The starting design is an antibody Fv that sits against the strands and neighbouring loops of small ribosomal subunit protein bS6 from Pseudomonadota. All structures and binding effects described here are inferred by computation, and none is measured.

Target: MNCYEHTFIAKQDLSESQNQKLIDKYENIINKNLGKVLKTEKWGLRNLAYKIKNNRKGFYFHIKFEGVGKTVEELEGAENIDEILLRFLTVKVKKHDLDINYFEKKDDYKP

Starting design: VH: QVQLVQSGAEVKKPGASVKVSCKAFGYTFTKYGIHWVRQAPGQGLEWVGWIFPDDGEANYAQKFQGRVTMTRDTSISTAYMELSRLRSDDTAVYYCAREYNKSQLLAIWGQGTMVTVSS VL: DIQMTQSPSSVSASVGDRVTIACRASESFIGFVNWYQQRPGKAPQLLIYATSTLHSGVPSRFSGSGSGTDFTLTINSLQPEDFATYYCQQGFGDLITFGGGTKLEIK

Here is the predicted structure of the unmutated complex.
């Protein structure tokens, strides 16, 4: 099992319930494909440096998980075809720091 | 297999325009963004902008706003970058590069197109 | 915009040496650093992505690390083909910016 940290950006027009459904979808893909979700962080709605798919903002999410190469392949494969997602990136790390919430901002970004 | 092939070198005078092409092979052209990066002689890499070929949405670095236009022709899997009102400091090699996926990871690069702007 | 500052701008080293190249962001950012290798007269090539992941076909003597604002590329036991210019890059949700480059030269 390897430690992975995954960040993704979703379209700006999602409701809170749609955001939660999106999180649930990708957590389930991780858990179903030899992975284990440890922590999911919402980093809020943030400005993008440039417009992506007619979005000037996006919702940022961060998932800390354990898994194998197949876990990441299935996760990124599903994200690559998901029209709701604008960007994503997976980083392999030596270990997680579960006590730190890097960029959670709830008040700075409004649609 | 997967590759980007660019148009040949150009020599231009100040005030002119240049249009560089980037033809994609070996993948579905509309699925991945194309970035343009330039490098002046002896200098580092400078991002110019990005186009998504599916809908033609383009975004440019602020330095190039108003002088650069990025377009594409999906029927021939070709992206274009046009830079107008050329100055001598626009002399550079211009690269196109494809994103790996929805990450801004420039994994596949064209061979570069030298654009020389001289009086 | 986030500015990426690479150091040193050039380094002279011998085959077999260990070299470390630094890349520092002007502020904390959401994202990771990619590293590119550019040989003279050639287009850049992806070397390391997501801070520490080697691109396919990249030798294990290359490694990347870092967090926050400070990132490094390390080359263990330099080989003749490693003499090139190296660039860091960020741009996950921001504008893409490259570091100024580090030219690695034969001593």
């Amino acid at each position: 099992m390897n430690c992975y940290e995954h960040t993704f950006i979703a379209k700006q027009d999602l409701s809170e319930s749609q955001n939660q459904k999106l999180i649930d979808k990708y957590e389930n893909i991780i858990n179903k494909n030899l992975g284990k979700v440890l922590k999911t962080e919402k980093w809020g709605l943030r400005n993008l440096a440039y417009k992506i798919k007619n979005n000037r903002k996006g919702f940022y999410f961060h998932i800390k998980f354990e898994g194998v190469g197949k876990t990441v392949e299935e996760l990124e494969g599903a994200e690559n075809i998901d029209e709701i997602l604008l960007r994503f990136l997976t980083v392999k790390v030596k270990k997680h720091d579960l006590d730190i919430n890097y960029f959670e901002k709830k008040d700075d970004y409004k649609p | 297999q997967v590759q980007l092939v660019q148009s040949g070198a150009e020599v231009k005078k100040p005030g002119a325009s240049v249009k560089v092409s980037c033809k994609a092979f070996g993948y579905t052209f509309t699925k991945y963004g194309i970035h343009w990066v330039r490098q002046a002689p002896g200098q580092g890499l400078e991002w110019v902008g990005w186009i998504f070929p599916d809908d033609g949405e383009a975004n440019y670095a602020q330095k190039f706003q108003g002088r650069v236009t990025m377009t594409r022709d999906t029927s021939i899997s070709t992206a274009y970058m046009e830079l107008s009102r050329l100055r001598s400091d626009d002399t550079a090699v211009y690269y196109c590069a494809r994103e790996y996926n929805k990450s801004q990871l420039l994994a596949i690069w064209g061979q570069g197109t030298m654009v020389t702007v001289s009086s | 915009d986030i500015q990426m500052t690479q150091s040193p701008s050039s380094v002279s080293a011998s085959v077999g040496d260990r070299v470390t190249i630094a890349c520092r962001a002007s502020e904390s950012f959401i994202g990771f650093v990619n590293w590119y290798q550019q040989r003279p007269g050639k287009a850049p090539q992806l070397l390391i992505y997501a801070t520490s992941t080697l691109h396919s076909g990249v030798p294990s003597r290359f490694s990347g690390s870092g967090s926050g604002t400070d990132f490094t590329l390390t080359i263990n036991s330099l080989q003749p083909e490693d003499f090139a210019t190296y660039y860091c890059q960020q741009g996950f949700g921001d504008l893409i910016t490259f570091g100024g480059g580090t030219k690695l030269e034969i001593k």

Binder residues carry H: or L: for the heavy or light chain, target residues have no prefix, and numbering is sequential along each chain.

In CDR-L3, L:Phe92 rests on a patch of sheet formed by Thr7, Ile9, Arg87, Phe88 and Leu89. In CDR-H3, H:Lys102 hydrogen-bonds to the backbone of Glu79, Asp82 and Leu85, while H:Glu99 pairs with Arg87. CDR-H2 lies along the loop from Tyr50 to Asn54. Each variant is built on and compared with the incumbent, the best design so far.

What happens with L:S28W in CDR-L1 and L:F92V in CDR-L3?

Result: The pair is predicted to diminish binding. L:Ser28 has no stable contact, whereas the L:Phe92 ring covers a patch that valine is probably too small to span. The variant cannot be placed reliably, so neither replacement can be singled out.

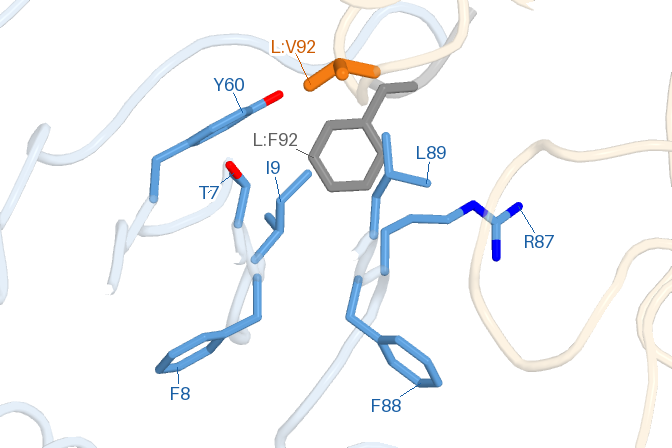
L:F92V near Ile9, Arg87 and Leu89, with the old side chain gray, the new one orange and target residues blue. These views use one predicted model apiece and draw its polar contacts as dashes; the text counts only contacts that most of the models share.

What does adding a hydroxyl through L:F32Y do in CDR-L1?

Result: The score is essentially unchanged, and the start remains the incumbent. Phenylalanine touches Leu89 and Val91, while tyrosine keeps only Leu89, at no evident cost.

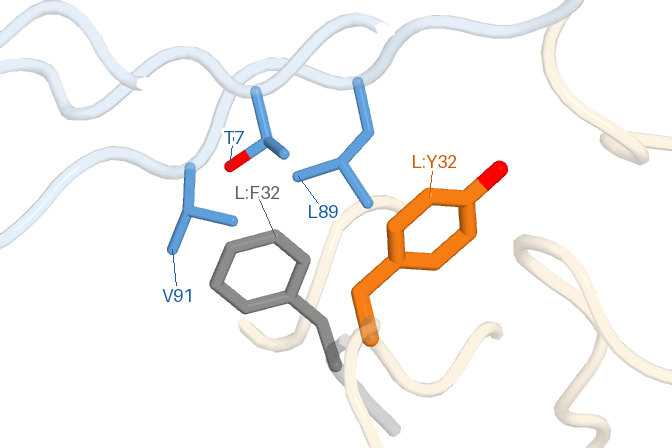
L:F32Y beside Thr7, Leu89 and Val91.

How does CDR-H3 respond to H:N101Q with H:K102V?

Result: This variant is inferior by the score. Both original residues lean on Phe88, and their replacements have no dependable modelled position. Valine cannot reproduce lysine's side-chain hydrogen bonds, a plausible but unisolated cause.

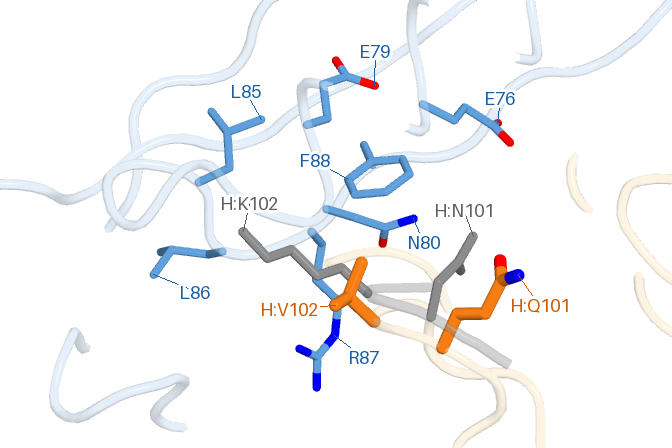
H:N101Q and H:K102V with Glu79, Asn80, Leu85 and Phe88.

What about H:L105I in CDR-H3 with L:G93D in CDR-L3?

Result: Together they are predicted to boost binding greatly, and both enter the incumbent. Where glycine makes a backbone hydrogen bond with Ala49, aspartate lies against Tyr60 and hydrogen-bonds to it, as suits a carboxylate near a hydroxyl. Elsewhere, H:Gln104 gains a bond to Arg87 as H:Glu99 loses its salt bridge. Neither H:Leu105 nor H:Ile105 touches the target steadily, but the two replacements' effects are not separated.

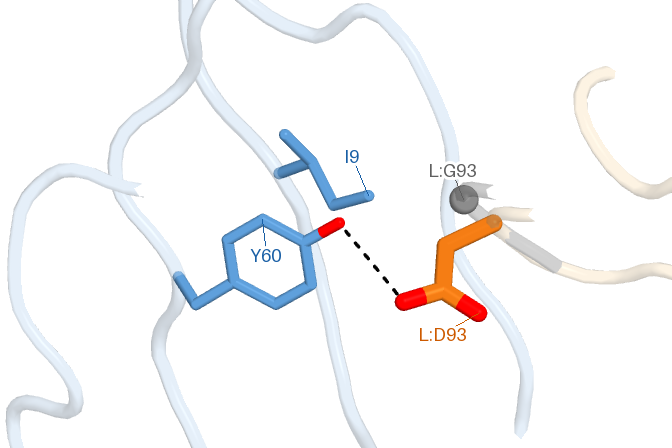
L:G93D beside Ile9 and Tyr60.

What follows from H:E57D in CDR-H2 together with H:K102Q?

Result: Predicted binding diminishes. The shorter aspartate only grazes Lys51, giving up glutamate's bonds to the Lys53 and Asn54 backbone. Glutamine bonds to Lys53 and stays on Phe88, but lacks lysine's bonds to Glu79, Asp82 and Leu85. Reach may matter at both sites.

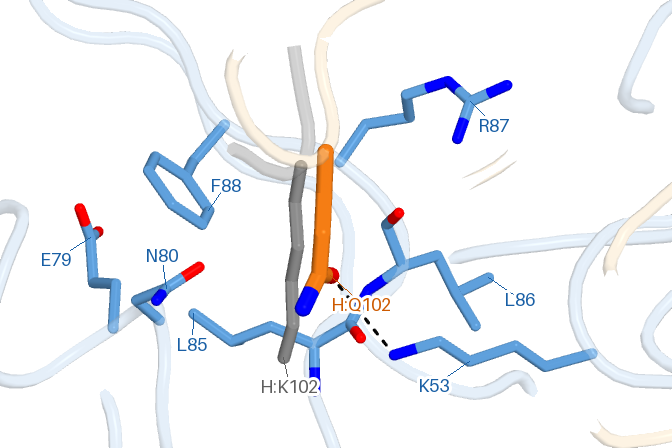
H:K102Q with Lys53, Glu79, Leu85 and Phe88.

How do two more hydrophobic side chains fare, H:N101F in CDR-H3 and L:T51I in CDR-L2?

Result: By the score, they are inferior. Phenylalanine adds Glu76 and Asn80 to the existing Phe88 contact, and isoleucine settles on Val91, which threonine only brushes. However, hydrogen bonds from H:Ser103 to Phe88 and from H:Gln104 to Arg87 disappear, perhaps outweighing the gains.

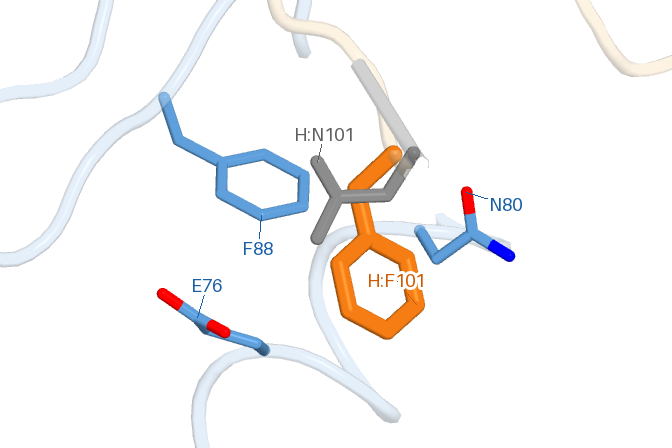
H:N101F with Glu76, Asn80 and Phe88.

Does the polar replacement H:I105Q change anything?

Result: Predicted binding stays about level, so isoleucine is retained. Neither side chain engages the target consistently, which may explain the tolerance.

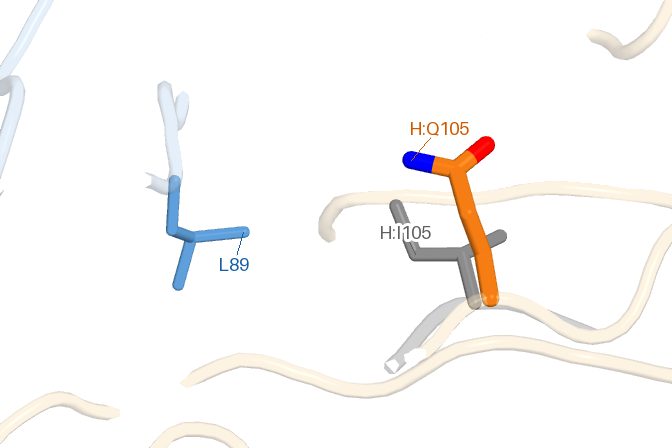
H:I105Q shown with Leu89.

How does L:F32Y behave on the present incumbent?

Result: It again makes little difference to the score and is not kept. Either ring rests on Leu89, and the hydroxyl finds no target partner.

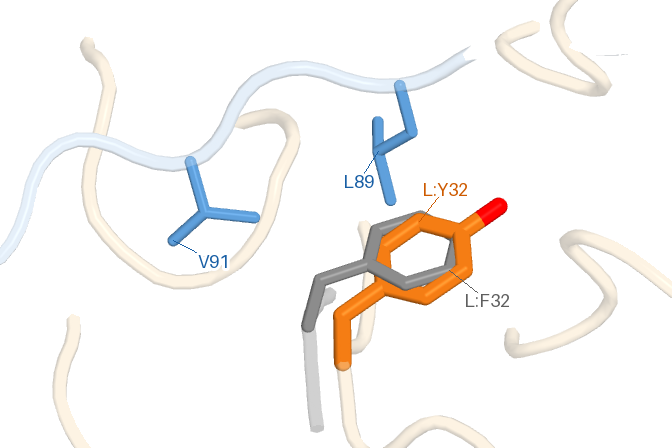
L:F32Y near Leu89 and Val91.

What comes of H:S103Y in CDR-H3?

Result: It is predicted to diminish binding sharply. Serine hydrogen-bonds to the Phe88 backbone, while the tyrosine variant yields no trustworthy arrangement. A bulky ring probably cannot fit so close to the strand.

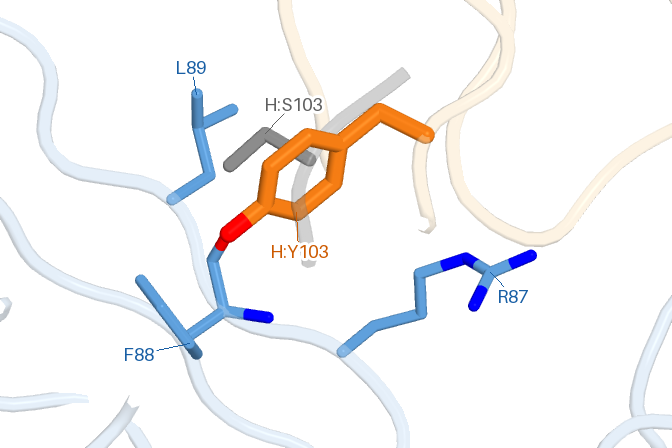
H:S103Y alongside Arg87, Phe88 and Leu89.

What if H:I105L restores leucine while L:D94N removes a charge from CDR-L3?

Result: The variant is inferior by the score. Aspartate sits against Ala49, whereas asparagine only skims Ala49 and Tyr50, and leucine, like isoleucine, makes no lasting contact. H:Ser103 and H:Gln104 lose their bonds to Phe88 and Arg87, suggesting an indirect effect of either replacement.

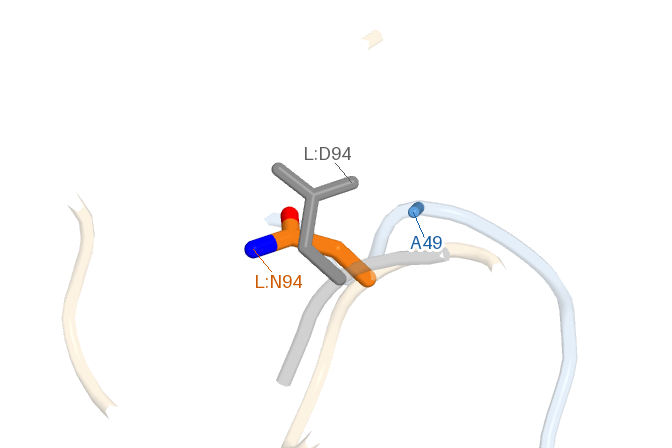
L:D94N next to Ala49.

Where do L:F29I in CDR-L1 and L:A50D in CDR-L2 lead?

Result: The score rates this pair far inferior. In the incumbent, L:Phe29 nestles among the aromatic Trp43, Tyr60 and Phe103, and L:Ala50 lightly meets Leu89, Thr90 and Val91. The new contacts are uncertain, but losing the ring or putting charge beside a largely hydrophobic strand could each be costly.

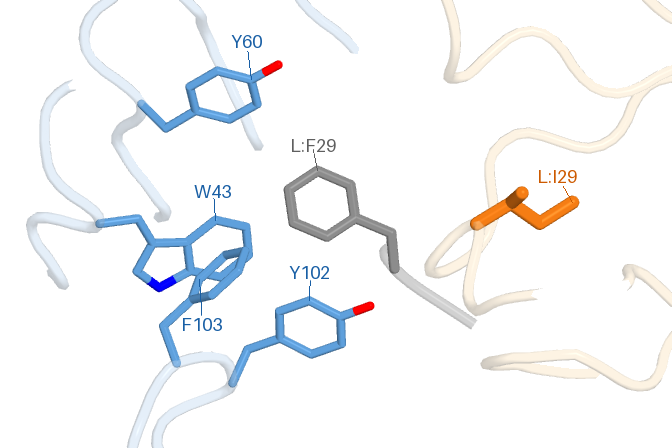
L:F29I overlaid on the earlier design's pose, with Trp43, Tyr60 and Phe103.

How does CDR-L3 take a proline, through L:L95P?

Result: This replacement is predicted to boost binding and joins the incumbent. Proline lies against Tyr50 as leucine does, while L:Asp93 gains contact with Ile9 and the H:Glu99 bridge to Arg87 returns. The rigid ring may hold the loop in a favorable shape.

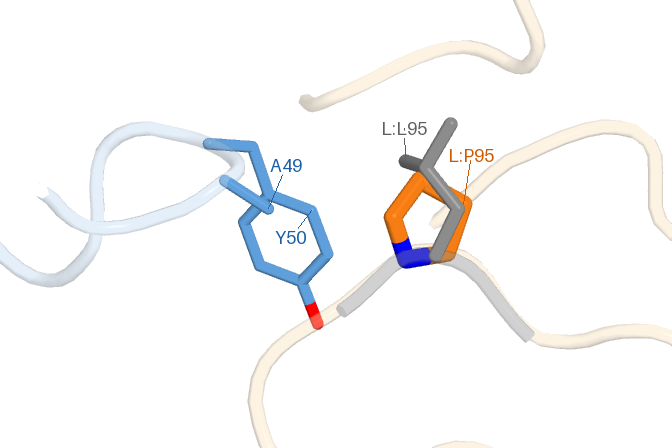
L:L95P beside Ala49 and Tyr50.

What happens when H:F52D exchanges a ring for an acid in CDR-H2?

Result: The variant is superior by the score and becomes the incumbent. Phenylalanine simply touches Lys53, whereas aspartate keeps that contact and adds a salt bridge. Nearby H:Asp54 now pairs with Lys53 too, so charge complementarity is the likely reason.

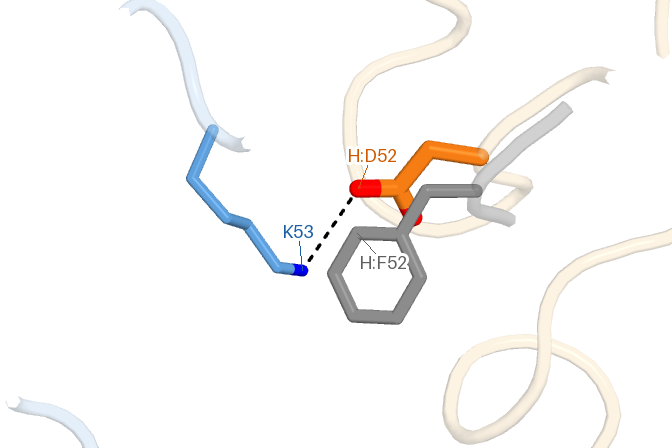
H:F52D with Lys53.

And what of an aromatic replacement in CDR-H3, H:K102Y?

Result: Predicted binding is greatly diminished. Lysine's ammonium group suits the backbone carbonyls of Glu79, Asp82 and Leu85, whereas tyrosine manages only a bond from its own backbone to Arg87. The binder shifts and loses contacts in CDR-H2 and CDR-L1, suggesting that lysine anchors it.

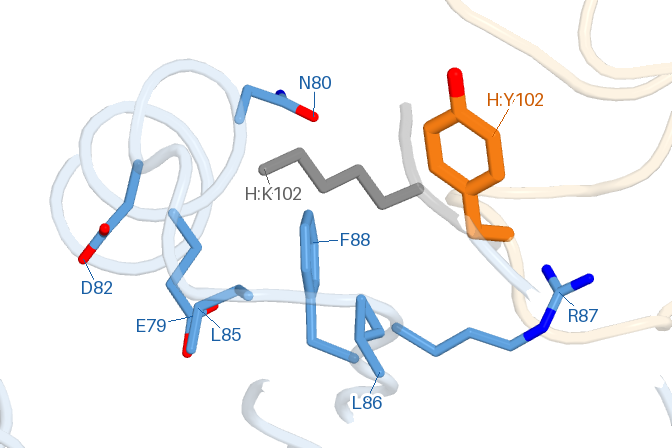
H:K102Y with Glu79, Asp82, Leu85 and Arg87.

How does H:N101H compare, one position along?

Result: It roughly ties with the incumbent, which keeps asparagine. Both polar side chains rest on Asn80 and Phe88, apparently doing the same job.

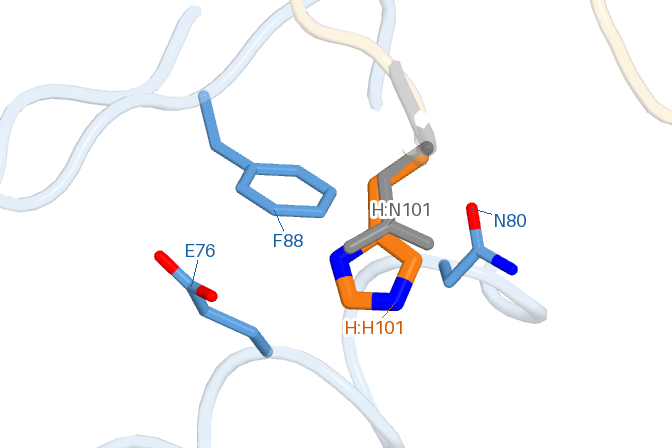
H:N101H near Glu76, Asn80 and Phe88.

What does L:I30N in CDR-L1 do in company with L:F92V?

Result: The combination is predicted to diminish binding severely. L:Ile30 contacts Thr7 and Trp43, adjoining the patch under L:Phe92, and the variant has no convincing placement. Lost hydrophobic coverage is a reasonable inference, although L:F92V is never tested alone.

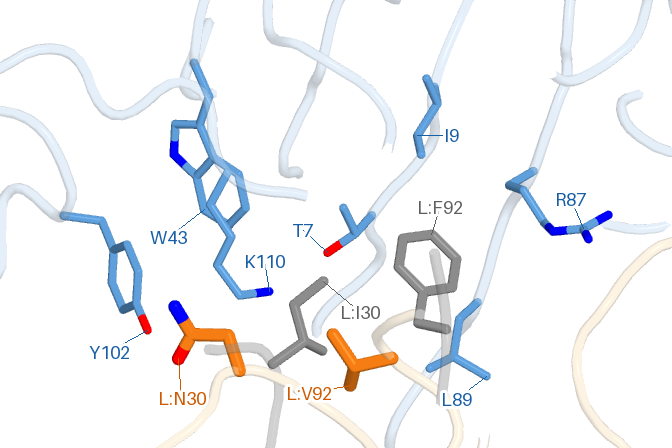
L:I30N and L:F92V overlaid on the earlier design's pose, with Thr7, Ile9, Trp43 and Leu89.

What is the effect of H:Y100R in CDR-H3 with L:F32A in CDR-L1?

Result: The pair is superior by the score, and both replacements are kept. Tyrosine has no regular partner, but arginine forms a salt bridge with Glu76 on a helix. Alanine only brushes Leu89 and Val91, giving up the ring's firmer contact with Leu89. Meanwhile, L:Ile30 trades Thr7 for Tyr60 and Phe103, and L:Phe29 leaves Trp43 and Phe103. Either the charge pair or this repacking could contribute.

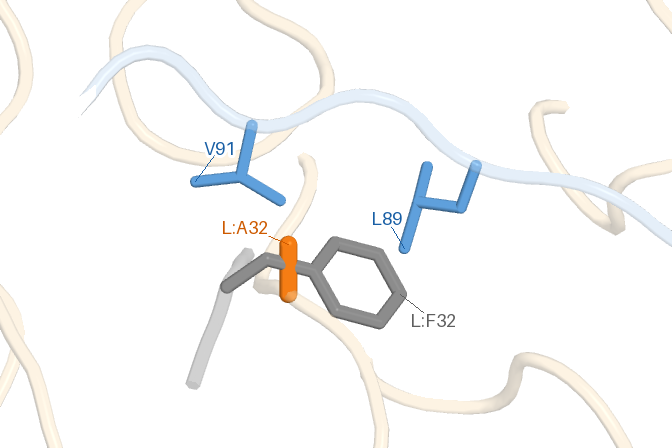
L:F32A with Leu89 and Val91.

This variant is the best overall, far superior to the start by the score, and its interface is predicted with confidence. It carries H:F52D, H:Y100R, H:L105I, L:F32A, L:G93D and L:L95P.

Final design: VH: QVQLVQSGAEVKKPGASVKVSCKAFGYTFTKYGIHWVRQAPGQGLEWVGWIDPDDGEANYAQKFQGRVTMTRDTSISTAYMELSRLRSDDTAVYYCARERNKSQILAIWGQGTMVTVSS VL: DIQMTQSPSSVSASVGDRVTIACRASESFIGAVNWYQQRPGKAPQLLIYATSTLHSGVPSRFSGSGSGTDFTLTINSLQPEDFATYYCQQGFDDPITFGGGTKLEIK

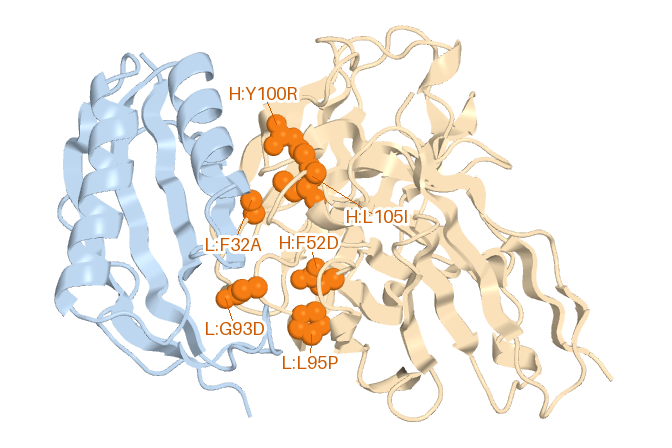
The final complex, with the target pale blue, the binder pale orange and side chains that differ from the start as orange spheres.

What, then, does this target want from a binder? The predictions favor a long, positive H:Lys102 reaching the backbone of Glu79, Asp82 and Leu85, with a small H:Ser103 beside it. They favor acids facing Lys51 and Lys53, most clearly H:Asp52, supported by H:Asp54 and H:Glu57, and a rigid L:Pro95 against Tyr50. On the less direct evidence of paired replacements, they also favor hydrophobic cover of the sheet by L:Phe92 and L:Ile30, a hydrogen-bond acceptor for Tyr60 in L:Asp93, and a positive H:Arg100 opposite Glu76.

Positions H:101, H:105 and L:32 allow some variation. The predictions argue most directly against tyrosine at H:102 or H:103, and more tentatively against shortening H:Glu57, shrinking L:Phe29 or L:Phe92, placing an acid at L:50, or adding hydrophobic contact at the expense of CDR-H3 hydrogen bonds.